The starting design is an antibody Fv set against dihydrofolate reductase from Actinomycetes. All structures and binding effects described here are computed, and none has been measured.

Target sequence: MTFSATVFIGTSLDGYIARPDDDIEWLNSRGEKAGDLGFDLGFTEFLDSVDAVIMGRNTYDKVVGFGEENWHYDGRHVGVLSTTLPEDADPRITVYRDIDSLLTDLDQRGIKHVYPDGGRLIQSFIRAGRVDAFIISIAPVLIGAGHRLFGELTKDIPLRLDSTADLGGFAQLRYTLEK

Starting design: VH: DVQLQESGPSLVKPSQTLSLTCSVTGDSITSGSYSWIRKFPGNRLEYMGYVKYRGRTKYNPSLKSRISITRDTSKNQYYLDLNSVTTEDTATYYCANPVEKYWGQGTLVTVSA VL: DIVLTQSPATLSVTPGNSVSLSCRASQSLFLGLHWYQQKSHESPRLLIKFISQSESGIPSRFSGSGSGTDFTLSINSVETEDFGMYFCQQSLKFPRTFGGGTKLEIK

In silico complex, binder last:
Amino acid sequence: MTFSATVFIGTSLDGYIARPDDDIEWLNSRGEKAGDLGFDLGFTEFLDSVDAVIMGRNTYDKVVGFGEENWHYDGRHVGVLSTTLPEDADPRITVYRDIDSLLTDLDQRGIKHVYPDGGRLIQSFIRAGRVDAFIISIAPVLIGAGHRLFGELTKDIPLRLDSTADLGGFAQLRYTLEK
Amino acid sequence: DVQLQESGPSLVKPSQTLSLTCSVTGDSITSGSYSWIRKFPGNRLEYMGYVKYRGRTKYNPSLKSRISITRDTSKNQYYLDLNSVTTEDTATYYCANPVEKYWGQGTLVTVSA
Amino acid sequence: DIVLTQSPATLSVTPGNSVSLSCRASQSLFLGLHWYQQKSHESPRLLIKFISQSESGIPSRFSGSGSGTDFTLSINSVETEDFGMYFCQQSLKFPRTFGGGTKLEIK
């Protein structure tokens, strides 16, 4: 085991990360409002600690759609888990076809800190037993439907609460795995 | 709310350097990316370049080495310098955040002898 | 650079009718296509991002659609405040490029 992995993500109070059509304006508008009140949710500092970012195809498409001027991953290994994205589609990334080969390659590269982004990818890391910590920012809203952050588990995964904070109406929770 | 405001001269002579300032309020310019975009007579828009977190820049190749974008994080301002201007550089210049719903109101710069 | 071709260049419409504005790209854009409105003497205003996601505060009569290289901005029941210029923008490859615009004017 050569790396730790931390989930950093915002959710609605009812556990969604996006609407069914992938809309996240309900989250972004509230993050902007918190920023207007002077609160920082800590993403820049978190990302500074990260050696690798891993995402699924949907997350990759959204990140690319923001344009390269909003690419925050320079200096980091960037992996995309996809069965359809050509391996040479983007010189900034490495394409992985399955989770096992991805995890093996991350171990072989000597990477210390991994950020898995996107609901299905996060769930895959959790099922593989490769997530060590969660930083969850809960927006003060119920949206009632959408993509869930977490999926089904075959066993409970005990966590230790490390801290909580009220950041401009967001409840930010920090958990680590209990052994 | 993020607000952007351009300032600088409205008239520049050919061969001189066009220098503009964008003042940003409501957000730190160190946490995102900020750009310069110009609109020519006839409604053609051109993306000129950006400065993003940690001060990294990139410029439209059409402007080659004539363009420089810099920033002063203590003033929360970023700047455009466009060297060796000609009358073809006459345009309305906008500062913007490139993900962007936030644009300045624009400033018309005329390049004329 | 990625070329965006907008059509028609001018679209005359009576308020209350619906219109569609076309943007065609020289290559596939994935999600990297956005729509802006610019009225006289105003700055561009983001209407639609990522092909079809409405920006906060944009009236529901605006919608975006399309994929690959062909994209459409639809305005259902045009209002007098909607007249002005409409631009598509691609963000897939640097530099970002804009279409030539469609002028929406009163018939």

Numbering runs sequentially along each chain. H: and L: mark the binder's heavy and light chains, and target residues carry no prefix.

The Fv sits on a largely acidic surface. Its light chain covers the helical stretch from D61 to F66, while its heavy chain grips the following loop, which includes E68, E69, N70 and D74. The starting design is the first reference, and any candidate that ranks better takes over that role.

## Candidate 1: L:L31I

In CDR-L1, L:L31 rests against D61. Changing it to isoleucine gives a predicted loss, and the reference stands. The complex cannot be placed reliably, but branching nearer the backbone may fit this helix less well.

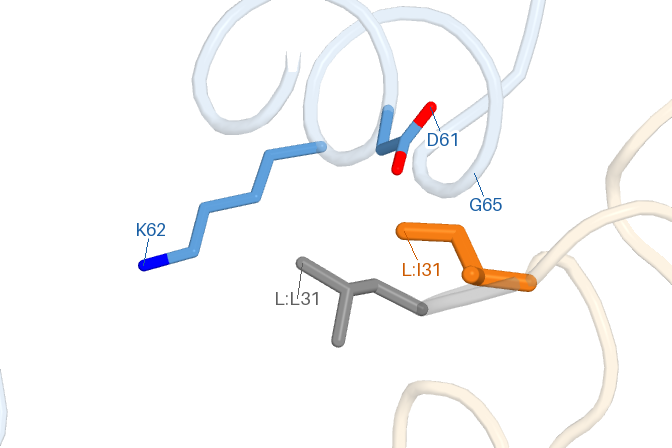
L:L31I near D61, K62 and G65, with the old side chain gray, the new one orange and target residues blue. The close-ups each come from a single predicted structure, whose polar contacts are dashed; the text counts only contacts that most of the models share.

## Candidate 2: L:S91Q

L:S91 in CDR-L3 hydrogen-bonds to the backbone of G65. With glutamine here, the candidate ranks far worse and is discarded. No dependable pose emerges; a longer side chain probably lacks room so close to the target's main chain.

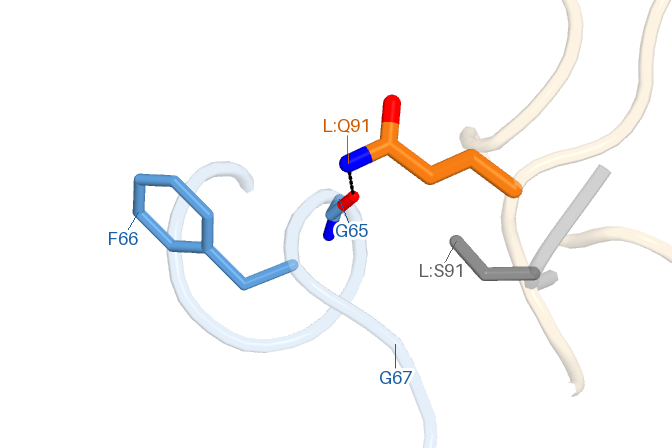
L:S91Q beside G65, F66 and G67.

## Candidate 3: H:Y53I

H:Y53 in CDR-H2 lies against H72 and hydrogen-bonds to its backbone. Isoleucine leaves the ranking essentially level, so the reference stays. The new residue only grazes H72, which suggests that the tyrosine's contacts are dispensable.

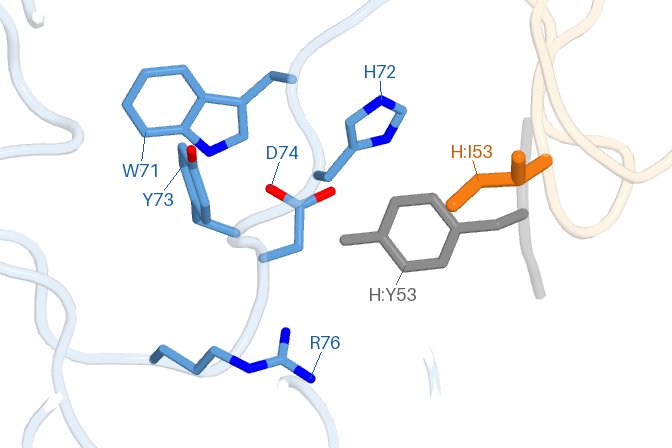
H:Y53I with W71, H72, Y73, D74 and R76.

## Candidate 4: H:K58R

H:K58, also in CDR-H2, packs against E68 and forms a salt bridge with it. Arginine brings a predicted gain and enters the reference. Both interactions persist, and the flat guanidinium group may pair with the carboxylate better than lysine's amine does.

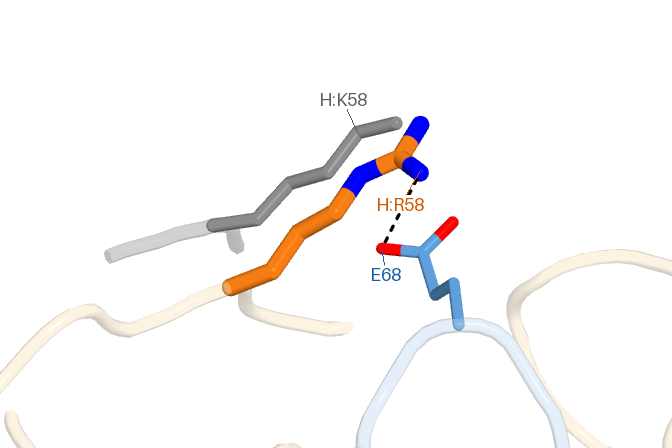
H:K58R next to E68.

## Candidate 5: H:V99Y

In CDR-H3, H:V99 leans on F66. The tyrosine variant ranks worse and is set aside. Its binding geometry is uncertain, leaving the cause of the loss unexplained.

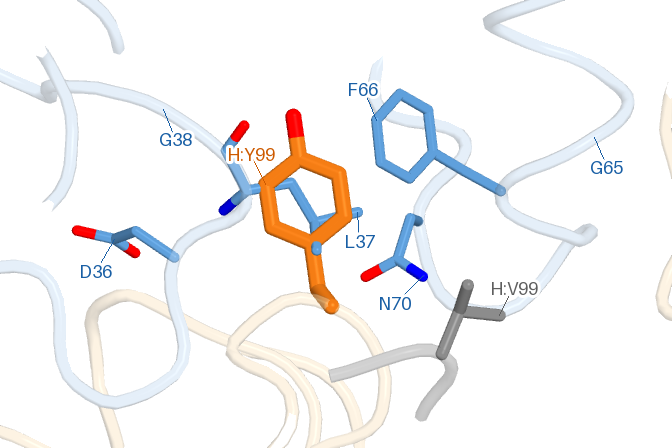
H:V99Y overlaid on the earlier design's pose, with D36, L37, G38, G65, F66 and N70.

## Candidate 6: H:Y53R, H:V99Y and L:L92I

In the reference, H:Y53 packs against H72, H:V99 meets F66, and L:L92 in CDR-L3 just brushes V64. The combination ranks better, and all three mutations carry forward.

H:Y99 now lies against F66 and N70, and L:I92 packs against V64. H:R53 only skims T44 and H72, while H:K52 loses a hydrogen bond to the E68 backbone. Fuller hydrophobic packing may explain the gain, but no single mutation can claim it. Since H:V99Y alone ranks worse, its effect appears to depend on context.

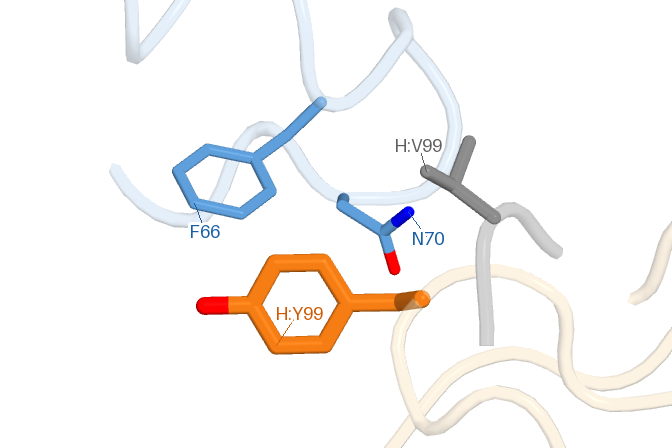
H:V99Y with F66 and N70, the old binder overlaid on the new pose.

## Candidate 7: H:R54Y, L:F30P and L:I92M

H:R54 in CDR-H2 forms a salt bridge with D48, though it also sits near the positive R76. L:F30 in CDR-L1 grazes R57, and L:I92 rests on V64. Replacing them produces a large predicted loss, and nothing is kept. The model finds no convincing arrangement. Removing the salt bridge could be responsible, as could proline's backbone constraint or poorer packing at V64.

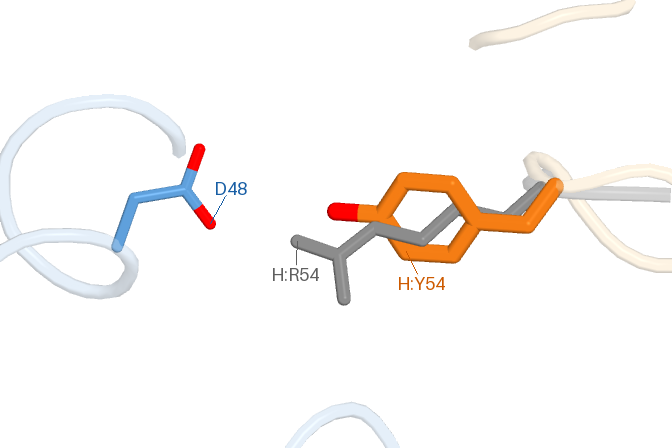
H:R54Y near D48, overlaid on the earlier design's pose.

## Candidate 8: H:R53Y, L:Q53E and L:I92L

Two reversions, at H:R53 near T44 and H72 and at L:I92 against V64, accompany a change to L:Q53, which hydrogen-bonds to K62 from CDR-L2. This candidate ranks worse, so the reference holds.

H:Y53 regains its hydrogen bond and packing with H72, and L:E53 forms a salt bridge with K62, but L:L92 scarcely reaches V64. The looser packing may outweigh the added contacts, or shifting the binder's charge toward negative may be costly on this acidic surface.

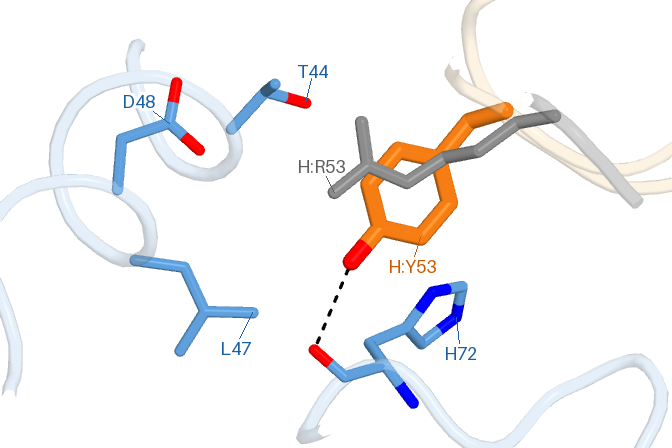
H:R53Y with T44, L47, D48 and H72.

## Candidate 9: H:Y50F

H:Y50 in CDR-H2 hydrogen-bonds to E68 and packs against both E68 and E69. Removing its hydroxyl causes a predicted loss, and tyrosine is retained.

Phenylalanine keeps only the E69 contact. The hydrogen bond from H:S33 to N70 also disappears, as does the packing of H:K52 on E69 and L:F94 on E68. The hydroxyl therefore seems to hold the target loop in place for several neighbours.

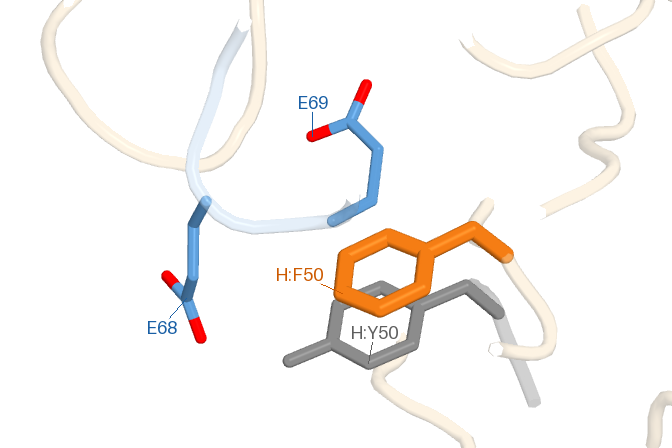
H:Y50F beside E68 and E69.

## Candidate 10: H:R54I, H:Y102G and L:F50Y

H:R54 pairs with D48, H:Y102 in CDR-H3 hydrogen-bonds to E32, and L:F50 in CDR-L2 covers K62, G65 and F66. Mutated together, they rank far worse, and the reference is unchanged. The pose is unresolved. Lost polar contacts and a hydroxyl crowding the helix are both plausible causes.

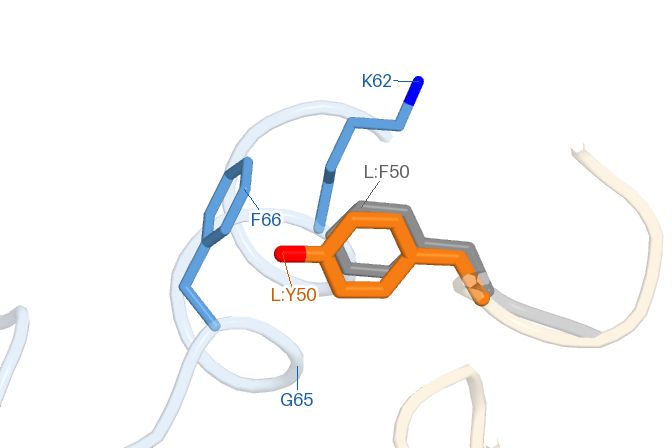
L:F50Y overlaid on the earlier design's pose, with K62, G65 and F66.

## Candidate 11: H:P98G

H:P98 in CDR-H3 has no lasting contact with the target. Glycine yields a predicted gain, making this the reference. The backbone of H:G98 now hydrogen-bonds to N70, and H:K101 gains a salt bridge with E25. Removing the proline ring frees a backbone amide and probably lets the loop settle against the target.

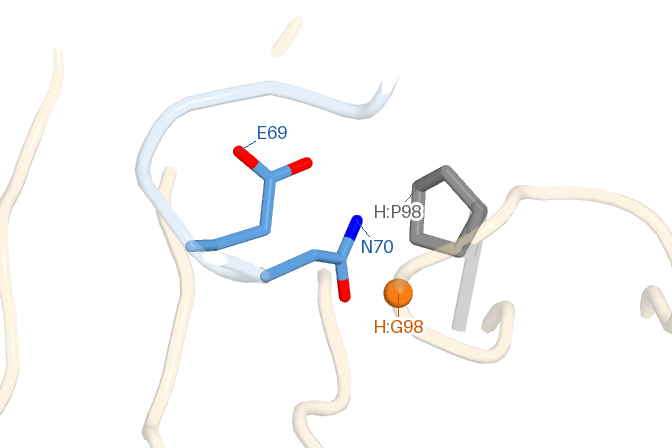
H:P98G near E69 and N70.

## Candidate 12: H:Y50K, H:R54K and H:Y102R

These mutations replace H:Y50 at E68 and E69, H:R54 at D48, and H:Y102, which packs against and hydrogen-bonds to E32. The predicted loss is large, and all are dropped. No trustworthy pose is available, but added positive charge apparently cannot make up for the side chains removed, even opposite acidic residues.

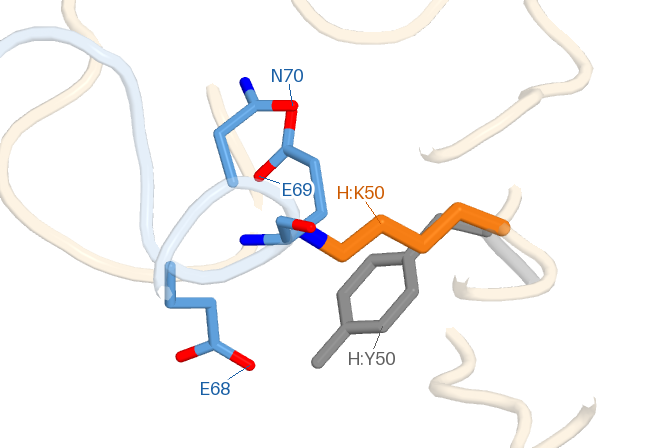
H:Y50K overlaid on the earlier design's pose, with E68, E69 and N70.

## Candidate 13: H:S33A, H:R56E and L:F30G

H:S33 in CDR-H1 packs against E69 and hydrogen-bonds to its backbone and to N70. H:R56 in CDR-H2 forms a salt bridge with D74, and L:F30 lightly touches R57. The candidate ranks better and becomes the reference.

H:A33 keeps only the packing, H:E56 puts a negative charge near D74, and L:G30 makes no persistent contact. These changes do not explain the gain, and the individual effects remain unknown.

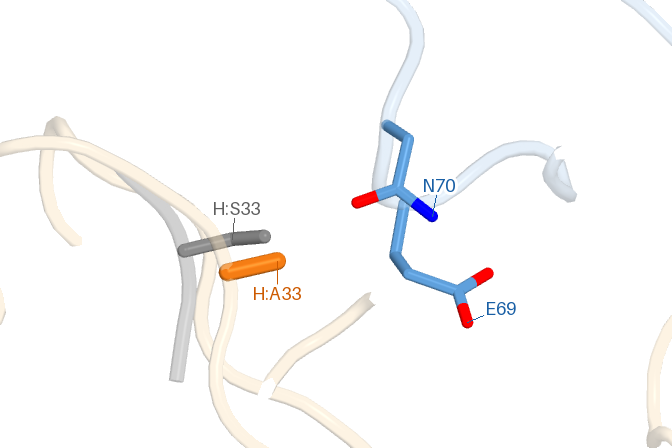
H:S33A beside E69 and N70.

## Candidate 14: H:Y50T, H:R58L and L:F50M

H:Y50 and H:R58 both hold E68, while L:F50 lies across K62, G65 and F66. Exchanging all three leads to a large predicted loss, so the reference remains. The Fv has no well-defined placement, plausibly because its grip weakens on the loop and the helix at once.

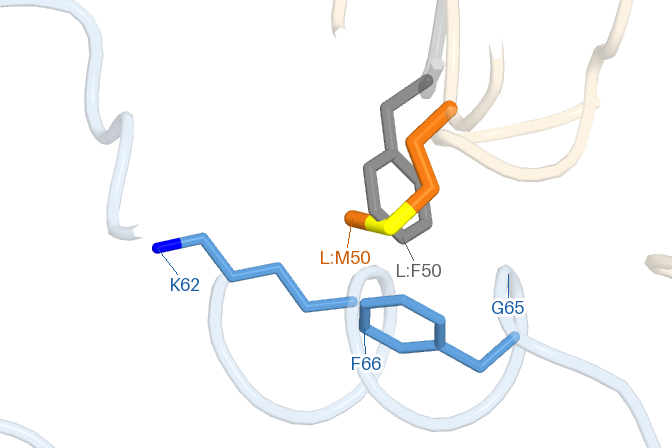
L:F50M with K62, G65 and F66.

## Candidate 15: H:G26D

H:G26 in CDR-H1 is in marginal contact with D36. Aspartate makes no appreciable predicted difference and is not adopted. It has no regular target partner, consistent with a peripheral position, although H:K52 loses its hydrogen bond to the W71 backbone.

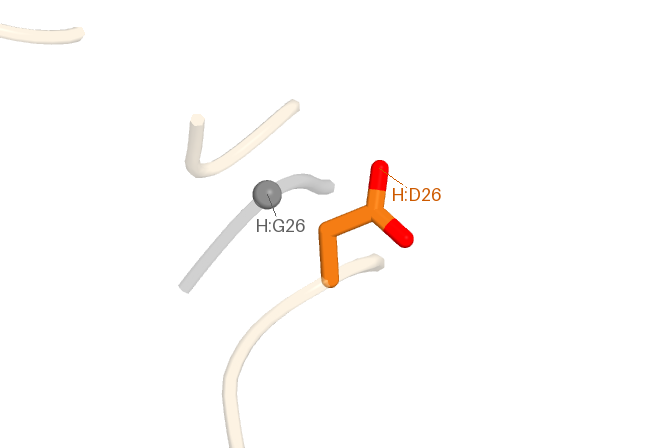
H:G26D, with no target residue close enough to draw.

## Candidate 16: L:S54K

L:S54 in CDR-L2 brushes D23. The lysine variant ranks about the same, leaving the reference in place. Lysine only grazes E25 and forms no salt bridge, which may be why its charge adds little.

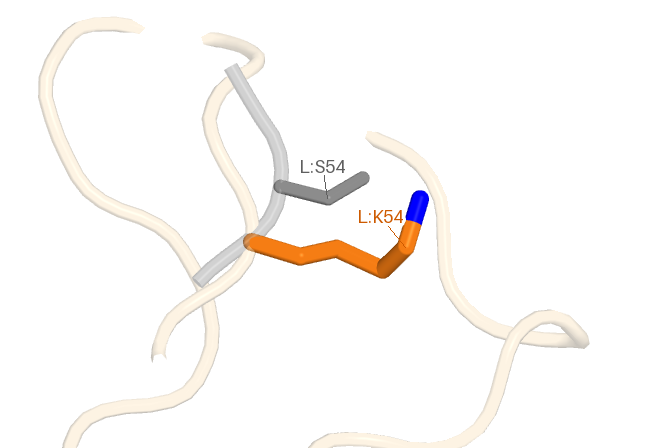
L:S54K, with no target residue near enough to show.

## What the predictions favor

Candidate 13 is the best design overall. It ranks far better than the start, with moderate confidence in its modelled interface, and carries H:S33A, H:Y53R, H:R56E, H:K58R, H:P98G, H:V99Y, L:F30G and L:L92I.

Final design: VH: DVQLQESGPSLVKPSQTLSLTCSVTGDSITSGAYSWIRKFPGNRLEYMGYVKRRGETRYNPSLKSRISITRDTSKNQYYLDLNSVTTEDTATYYCANGYEKYWGQGTLVTVSA VL: DIVLTQSPATLSVTPGNSVSLSCRASQSLGLGLHWYQQKSHESPRLLIKFISQSESGIPSRFSGSGSGTDFTLSINSVETEDFGMYFCQQSIKFPRTFGGGTKLEIK

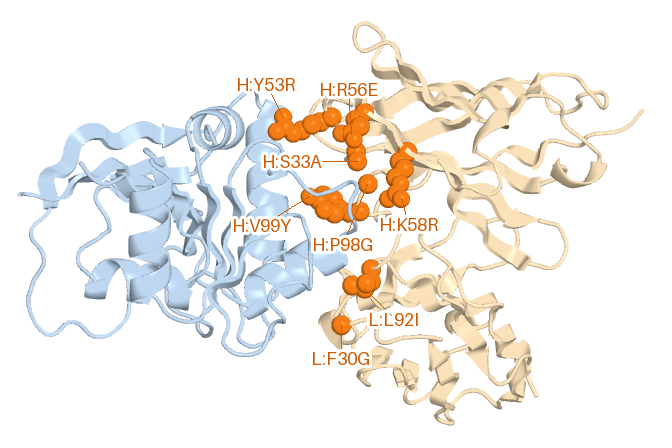
The whole final complex, with the target pale blue, the binder pale orange and side chains that differ from the start as orange spheres.

At the acidic loop, the predictions favor precisely placed polar groups: the hydroxyl of H:Y50 and the guanidinium of H:R58 at E68, and a flexible H:G98 offering its backbone to N70. Along the helix, they favor leucine at L:31 and a small serine at L:91. H:Y99 and L:I92 add packing at F66 and V64, but are supported only in combination with H:R53.

H:R54, H:Y102 and L:F50 are best preserved, although the evidence comes solely from candidates with several mutations. H:53, H:26 and L:54 appear more tolerant. The changes to avoid are removing the H:Y50 hydroxyl, enlarging L:S91, and trading fitted side chains for charge alone, since neither extra positive charge nor a new salt bridge guarantees a predicted gain.